# Mutating a nanobody against an ABM domain-containing protein

The starting design is a 114-residue nanobody (VHH) whose three binding loops rest on a largely helical surface of the target, an ABM domain-containing protein.

Target sequence: MGTQILTEVAARVDAQREEELLVGFHRLLQGPVPDGLVRTELLRGADGEWRIQTLWASREALDAMRALPEPPAAPSLFRSVGAEPHLAILEVAGQYADPVP

Starting nanobody: QVQLVESGGGLVQAGGSLRLSCAASGSLDTFIFVGWYRQAPGKQRELVAAILVGGRLEYADSVKGRFTLSRDNAKNTVYLQMNSLKPEDTAVYYCNVAGWRQYWGQGTQVTVSS

Backbone model:
């Protein structure tokens, strides 16, 4: 059982571009999902900050995605709406998930 | 798996026009980036034109005013209208779409003669 990895991509997004961000994230959800992506969420923070958090099944899954020559989707989405994203990579050291549908 | 079918390349005289087409096997509305790249012999592949989220258009400086990117939603097809072609536009042109992954066409040759 491998360690799950959370990637967090955060950026400030101008108010005029927030609807574009929401549309773009929805488009990603409609397309083919990479192997090893367990879940992903678009999160609204304070003062125009937004985050995309993605849970990866393993470091190997994340590493395979990062080894591709193409830029990753979440940073690219933020740049497409004029934002400058910042990435954090975190290992899941503990978790709880309620099996609610 | 997304398949891209390119067409419209060929040989044309300088000052002429070509229209490139790229038909996608699925909805273009699953991508955050749709556009064209080109690669000339001995050079790195470069962005030519793209449609971003929100319908924003981006063009390389070298093609602004001469090339027009558009899409036909009913046909899931992207077009690159190339006017006032120059020998420097000679390259293999690649259709590209990006979402979680990127997909590329096989390329279509555009050759502009003097």
């Amino acid at each position: 059982m491998g360690t799950q990895i959370l990637t967090e991509v955060a950026a400030r997004v101008d108010a005029q571009r927030e609807e574009e961000l929401l549309v773009g994230f929805h488009r990603l959800l409609q397309g083919p999902v990479p192997d090893g992506l367990v879940r992903t969420e678009l999160l609204r923070g304070a003062d125009g900050e937004w985050r995309i958090q993605t849970l990866w099944a393993s470091r190997e899954a994340l590493d395979a995605m990062r080894a591709l020559p193409e830029p990753p989707a979440a940073p690219s989405l933020f740049r497409s709406v004029g934002a400058e994203p910042h990435l954090a990579i975190l290992e899941v050291a503990g978790q709880y998930a309620d099996p609610v549908p | 798996q997304v398949q891209l079918v390119e067409s419209g390349g060929g040989l044309v005289q300088a000052g002429g026009s070509l229209r490139l087409s790229c038909a996608a096997s699925g909805s273009l509305d699953t991508f955050i980036f749709v556009g064209w790249y080109r690669q000339a012999p001995g050079k790195q592949r470069e962005l030519v034109a793209a449609i971003l989220v929100g319908g924003r258009l981006e063009y390389a400086d070298s093609v602004k005013g001469r090339f027009t990117l558009s899409r036909d939603n009913a046909k899931n097809t992207v077009y690159l209208q190339m006017n006032s072609l120059k020998p420097e536009d000679t390259a293999v042109y690649y259709c590209n779409v990006a979402g979680w992954r990127q997909y590329w066409g096989q390329g279509t040759q555009v050759t502009v003669s003097s």

Residues are numbered sequentially along each chain, with no antibody numbering scheme. In CDR1, nanobody I32 lies against target G24, L28, S76 and L77, and the backbone of F31 hydrogen-bonds to target R27. In CDR2, V53 rests on target E20, V23 and G24, while R56 forms a salt bridge with target E20. In CDR3, W100 nestles among target L28, V33, P34, L37, T40 and A73 and hydrogen-bonds to the backbone of L28.

All structures and outcomes here come from computation, and none is a laboratory measurement. Every mutation is in the nanobody, and each design is built on and compared with the best design so far.

## 1. T30A

T30, in CDR1, touches target Q30 and G31. Does T30A strengthen or weaken the predicted complex?

It does neither, and the starting design stays. Alanine keeps the contact with target Q30 and loses G31, suggesting that threonine's extra atoms contribute little.

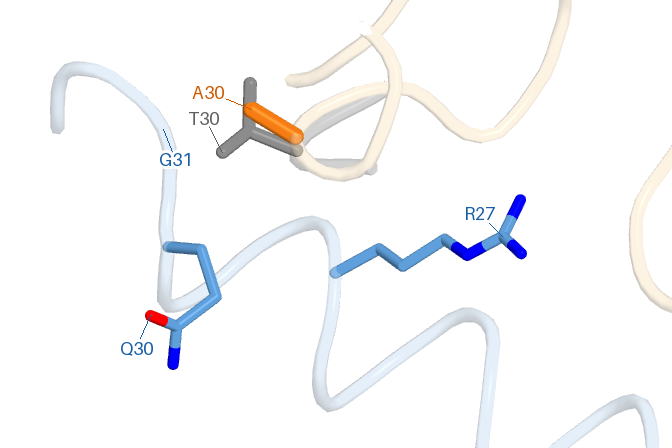
T30A beside target R27, Q30 and G31, with the old side chain in gray, the new one in orange and target residues in blue. These views use one predicted model apiece and draw its polar contacts as dashes; the text counts only contacts that most of the models share.

## 2. A98M

A98, in CDR3, has no steady contact with the target. What would you expect A98M to do to binding, if anything?

It is predicted to strengthen it, and A98M is carried forward. Methionine reaches target S76, and framework W104 gains a hydrogen bond to target E70. The long, flexible side chain probably fills space that alanine leaves empty.

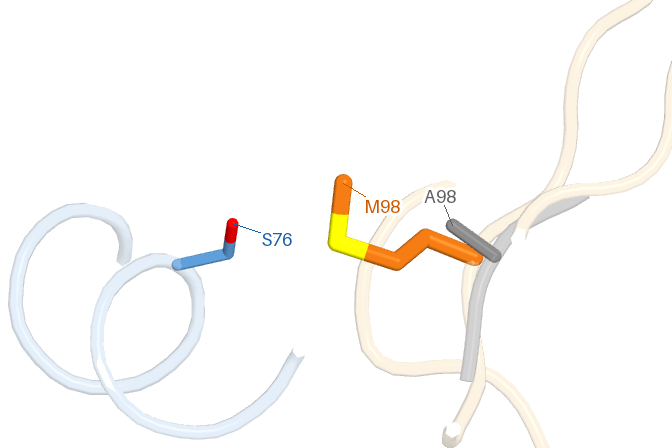
A98M with target S76.

## 3. T30I+R101F

T30 touches target Q30 and G31, and R101, in CDR3, lies on target M65 and L68. Is T30I+R101F a gain, a loss or a wash?

It is a predicted gain, and both mutations are carried forward. Isoleucine keeps threonine's contacts, phenylalanine adds target P32 and P34, and nanobody D29 gains a backbone hydrogen bond to target R27. An aromatic ring plausibly suits this nonpolar patch better than a charge does, though neither mutation can be credited alone.

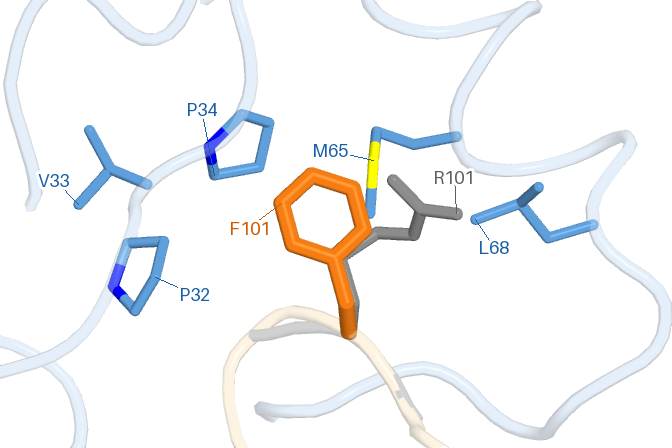
R101F among target P32, V33, P34, M65 and L68.

## 4. I32A+L52Y

I32 sits against target G24, L28, S76 and L77, and L52, in CDR2, touches target S80. Would passing over I32A+L52Y mean missing a better binder?

No, predicted binding declines. Alanine only grazes target G24, R27 and L77, tyrosine still touches S80, and nanobody V53 trades target G24 for R27. Lost packing at position 32 is a likely cause, though the tyrosine may contribute.

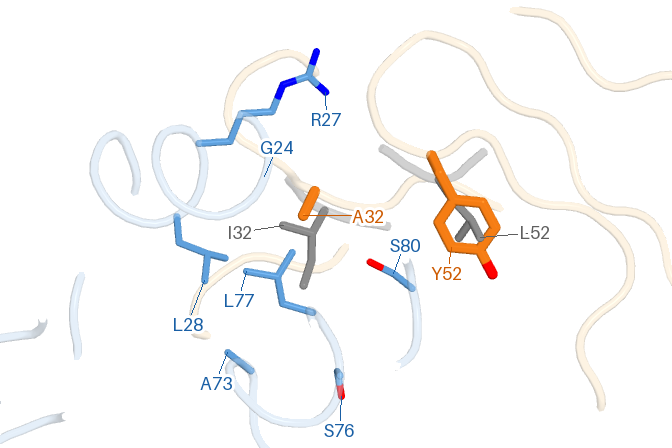
I32A and L52Y with target G24, L28, S76, L77 and S80.

## 5. R56E+Q102L

R56 now lies against the like-charged target R17, and Q102, in CDR3, touches target E70. Does R56E+Q102L strengthen or weaken the complex?

It weakens the modelled complex. Glutamate forms a salt bridge with target R17, leucine stays on E70, and nanobody M98 reaches target P71, but W104 loses its hydrogen bond to E70. That loss, or placing glutamate near the acidic target E20, may outweigh the new salt bridge.

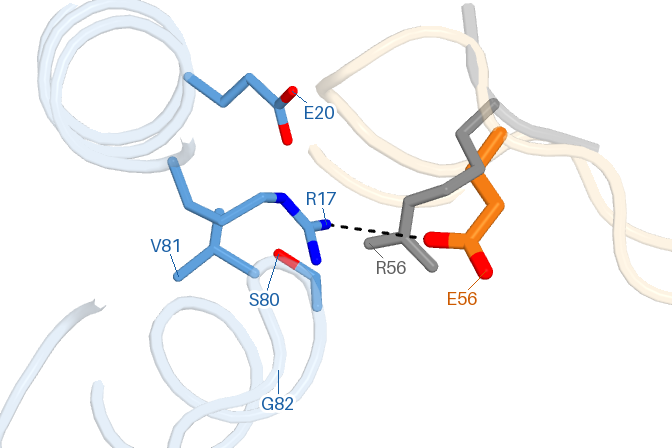
R56E near target R17 and E20.

## 6. G99Y

G99, in CDR3, only brushes target L28 and A73. What would you expect G99Y to do to binding?

It is predicted to weaken it greatly. Tyrosine lies against target L28, G31 and P32 and hydrogen-bonds to their backbone, so the new contacts do not explain the result. Perhaps the loop needs glycine's small size or backbone freedom next to W100.

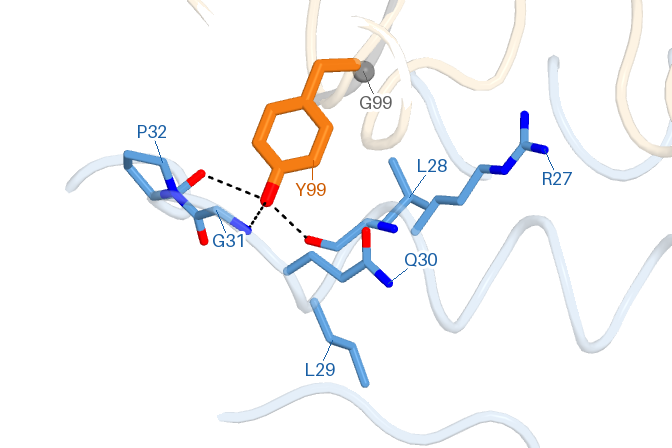
G99Y against target L28, G31 and P32.

## 7. F31Y+F33Q

In CDR1, F31 hydrogen-bonds through its backbone to target R27, while F33 has no steady target contact. Is F31Y+F33Q a gain, a loss or a wash?

It is a computed gain, and both mutations join the best design so far. Tyrosine keeps the backbone bond, and glutamine makes no lasting contact either. The contacts do not account for the gain; an effect on loop shape is possible, from either mutation or both.

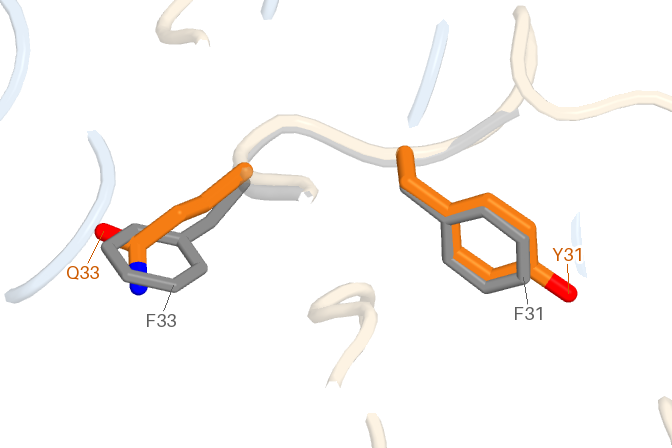
F31Y and F33Q, with no target residue close enough to be drawn.

## 8. I32V+V53N

I32 covers target G24, L28, S76 and L77, and V53 rests on target E20, V23 and G24. Would skipping I32V+V53N mean missing a better binder?

No, predicted binding falls sharply. Valine no longer reaches target S76 or L77, asparagine loses V23, and nanobody M98 also leaves target S76. Shortening one side chain and making the other polar probably loosens the fit against both helices.

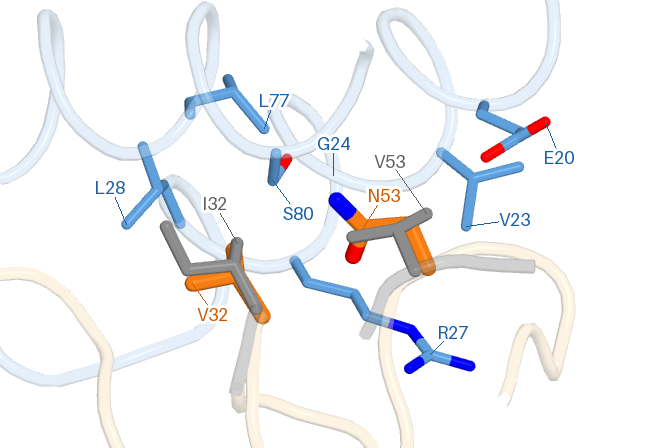
V53N and I32V with target E20, V23, G24, L28 and L77.

## 9. Y31E+Q102Y

Y31 makes the backbone bond to target R27, and Q102 touches target E70. Does Y31E+Q102Y strengthen or weaken the complex?

It weakens the predicted complex greatly. Glutamate keeps the backbone bond, and tyrosine touches target E70 and P71. Nanobody F101 gains target V33, while V53 loses target V23. These modest shifts hardly explain so large a drop, and either mutation could be responsible.

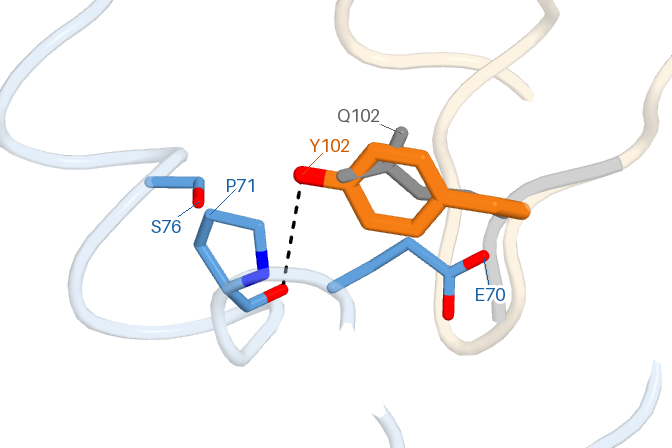
Q102Y near target E70, P71 and S76.

## 10. R56Q+Q102N

R56 sits close to the positive target R17, and Q102 lies on target E70. What would you expect R56Q+Q102N to do to binding?

Probably nothing: the prediction is about level, so neither mutation is kept. Glutamine hydrogen-bonds to target R17, and asparagine still touches E70. Relieving the like-charge pairing seems to offer little, unless the other mutation cancels a benefit.

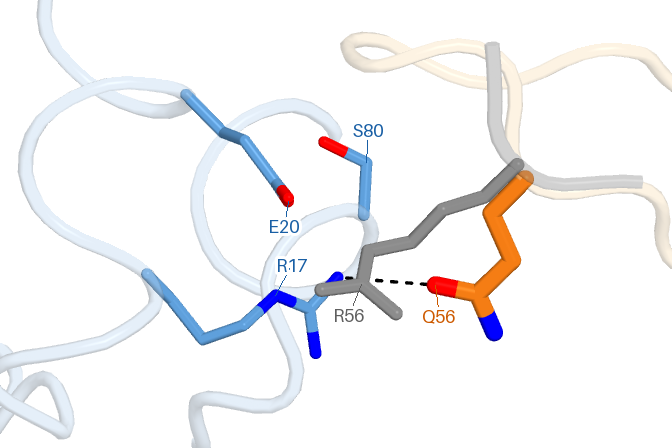
R56Q near target R17 and E20.

## 11. Y31L+F101S

Y31 bonds through its backbone to target R27, and F101 now covers target P34, M65 and L68. Is Y31L+F101S a gain, a loss or a wash?

It is a large predicted loss. Leucine keeps the backbone bond and nanobody W104 settles against target E70, but serine has no steady target contact. Uncovering the nonpolar patch probably hurts, and losing the ring at position 31 may too.

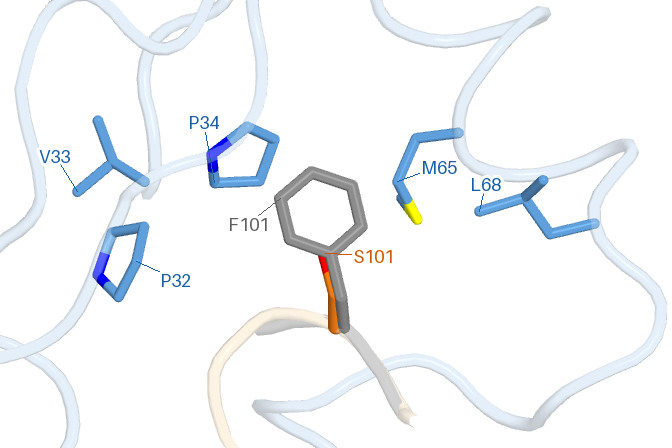
F101S with target P34, M65 and L68.

## 12. G99K+F101A

G99 lightly touches target L28 and A73, and F101 lies on target P34, M65 and L68. Would leaving out G99K+F101A mean missing a better binder?

No, computed binding is far weaker. Lysine meets target L28 and hydrogen-bonds to the backbone of Q30, while alanine only grazes L68. Both mutations are suspects, since this design again replaces the glycine and again removes the ring at 101.

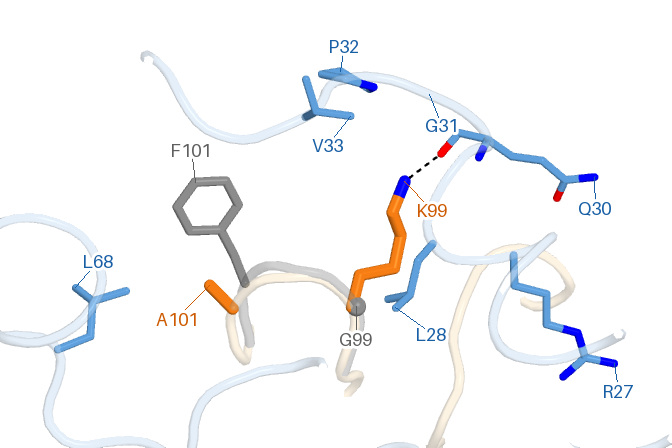
G99K and F101A with target L28, Q30, P32 and L68.

## 13. V53K

V53 fits against target E20, V23 and G24 on one helix. Does V53K strengthen or weaken the complex?

It is predicted to weaken it greatly. The design has no reliably modelled binding position, so new contacts cannot be assigned. Although target E20 offers an opposite charge, lysine is probably too long and polar for a spot that compact valine fills.

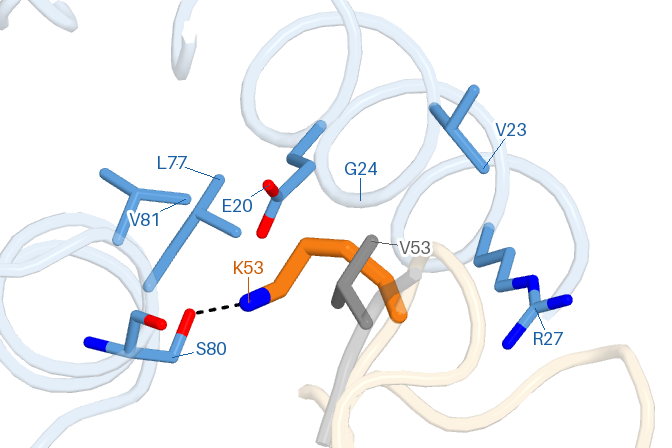
V53K with target E20, V23, G24 and R27.

## 14. I30Y+Y31F

I30 now touches target Q30, and Y31 makes the backbone bond to target R27. What would you expect I30Y+Y31F to do to binding?

The prediction is much weaker binding. Both interactions survive, so the contacts leave the drop unexplained. The bulkier ring at 30, the missing hydroxyl at 31, or both may unsettle CDR1.

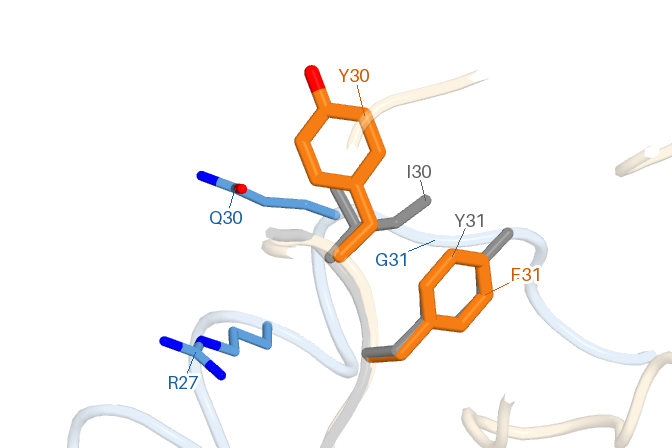
I30Y and Y31F near target R27, Q30 and G31.

## 15. I30F

I30 rests on target Q30, at the end of a helix. Is I30F alone a gain, a loss or a wash?

It is a predicted loss. Phenylalanine touches the same residue and gains no new partner. The contacts give no clear reason, but this result and the previous one suggest that a ring fits poorly here.

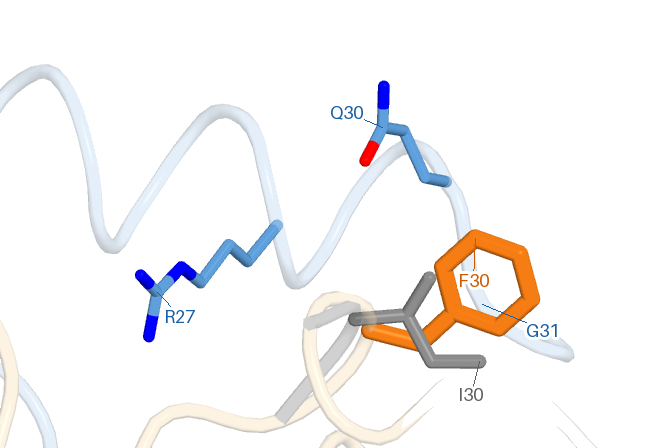
I30F near target R27, Q30 and G31.

## 16. I30E

I30 presents a nonpolar side chain to target Q30. Would setting I30E aside mean missing a better binder?

No, modelled binding declines. Glutamate only skims target R27, Q30, G31 and P32, and nanobody D29 loses its backbone bond to R27. A second negative charge beside D29 may shift the loop, and no salt bridge forms to compensate.

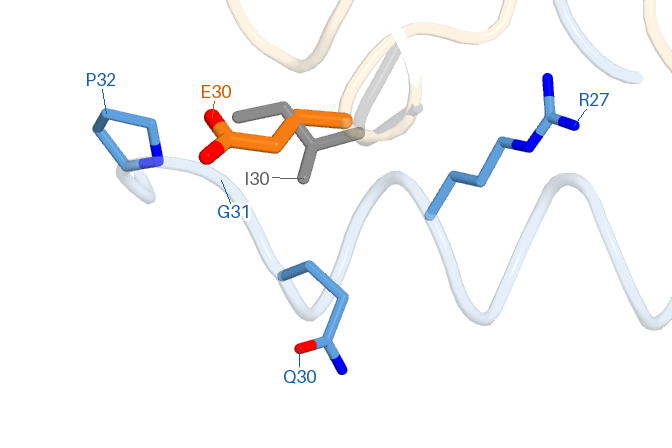
I30E near target R27, Q30, G31 and P32.

## 17. I32H

I32 spans two target helices, touching G24 and L28 on one and S76 and L77 on the other. Does I32H strengthen or weaken the complex?

It weakens the predicted complex. Histidine hydrogen-bonds to target S76 and still touches L77, but loses G24 and L28. Nanobody V53 also loses target G24, and M98 loses target S76. Like alanine and valine, histidine apparently cannot bridge the helices as isoleucine does.

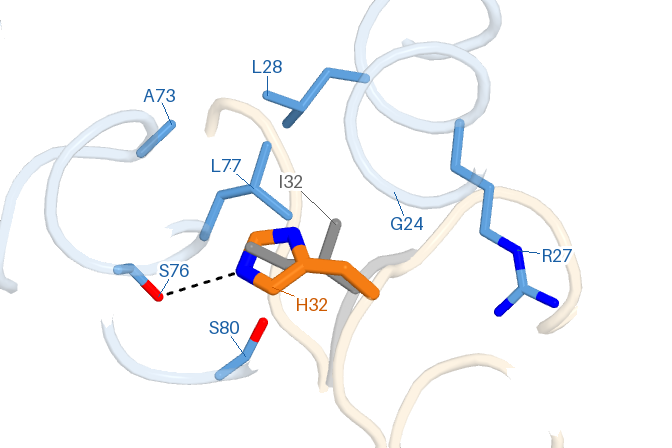
I32H among target G24, L28, S76 and L77.

## 18. G54N

G54, in CDR2, makes only glancing contact with target E20. What would you expect G54N to do to binding?

Probably nothing, as predicted binding is about the same, and the glycine stays. Asparagine rests against target E20, so there seems to be room for a small polar side chain but little reward.

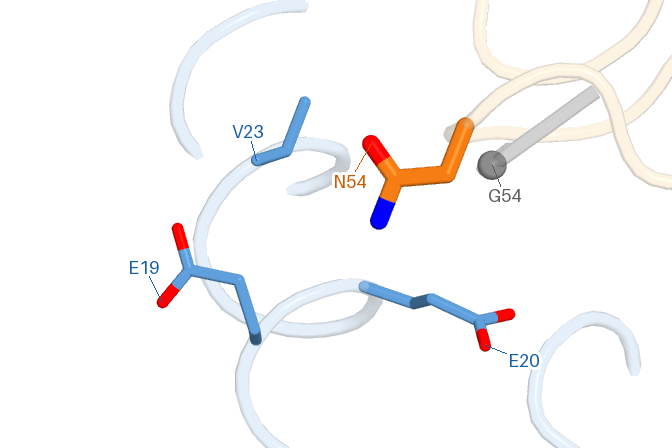
G54N near target E19, E20 and V23.

## 19. Y31P

Y31 holds target R27 through a backbone hydrogen bond. Is Y31P a gain, a loss or a wash?

It is a large computed loss. Proline loses the bond and hardly touches target R27. It has no backbone NH and restricts the chain's geometry, so it probably distorts this stretch of CDR1.

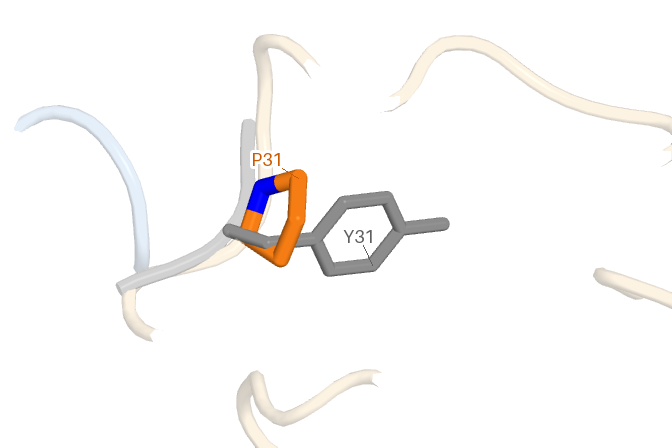
Y31P, with no target residue close enough to be drawn.

## What this target wants from a binder

The best overall is design 7, which carries T30I, F31Y, F33Q, A98M and R101F. It is predicted to bind far better than the starting design, with a confidently modelled interface.

Final nanobody: QVQLVESGGGLVQAGGSLRLSCAASGSLDIYIQVGWYRQAPGKQRELVAAILVGGRLEYADSVKGRFTLSRDNAKNTVYLQMNSLKPEDTAVYYCNVMGWFQYWGQGTQVTVSS

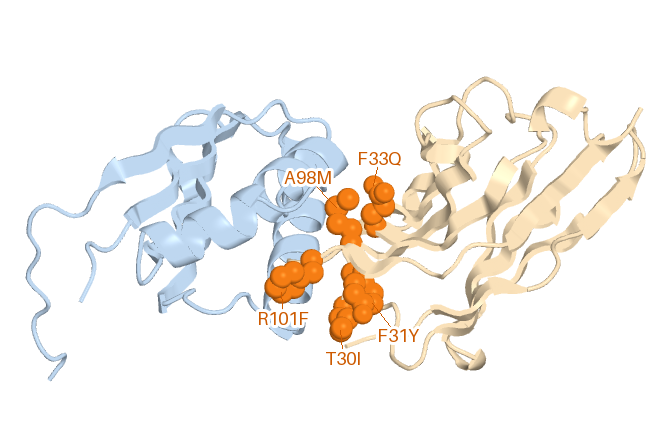
The whole final complex, with the target in pale blue, the nanobody in pale orange and side chains that differ from the start as orange spheres.

The predictions favor nonpolar side chains sized to their sites. Nanobody I32 bridges the helices at target L28 and L77, compact V53 fits target V23 and G24, M98 reaches target S76, and the F101 ring covers target P34, M65 and L68. W100 sits centrally among target L28, V33, P34, L37 and A73, though no mutation tests it.

Around this core, the predictions favor keeping the backbone bonds from nanobody D29 and Y31 to target R27, and the bond from W104 to target E70. They support isoleucine over phenylalanine or glutamate at nanobody position 30, the pairing of Y31 with Q33, and glycine at 99. Modest polar replacements at 54, or at 56 and 102 together, appear neutral.

The predictions argue against proline at nanobody position 31, lysine at 53 and bulk at 99. Designs that shrink 32 or 101 also fare worse, although each includes a second mutation. A new hydrogen bond or salt bridge does not ensure a predicted gain on this target, especially when existing packing is lost.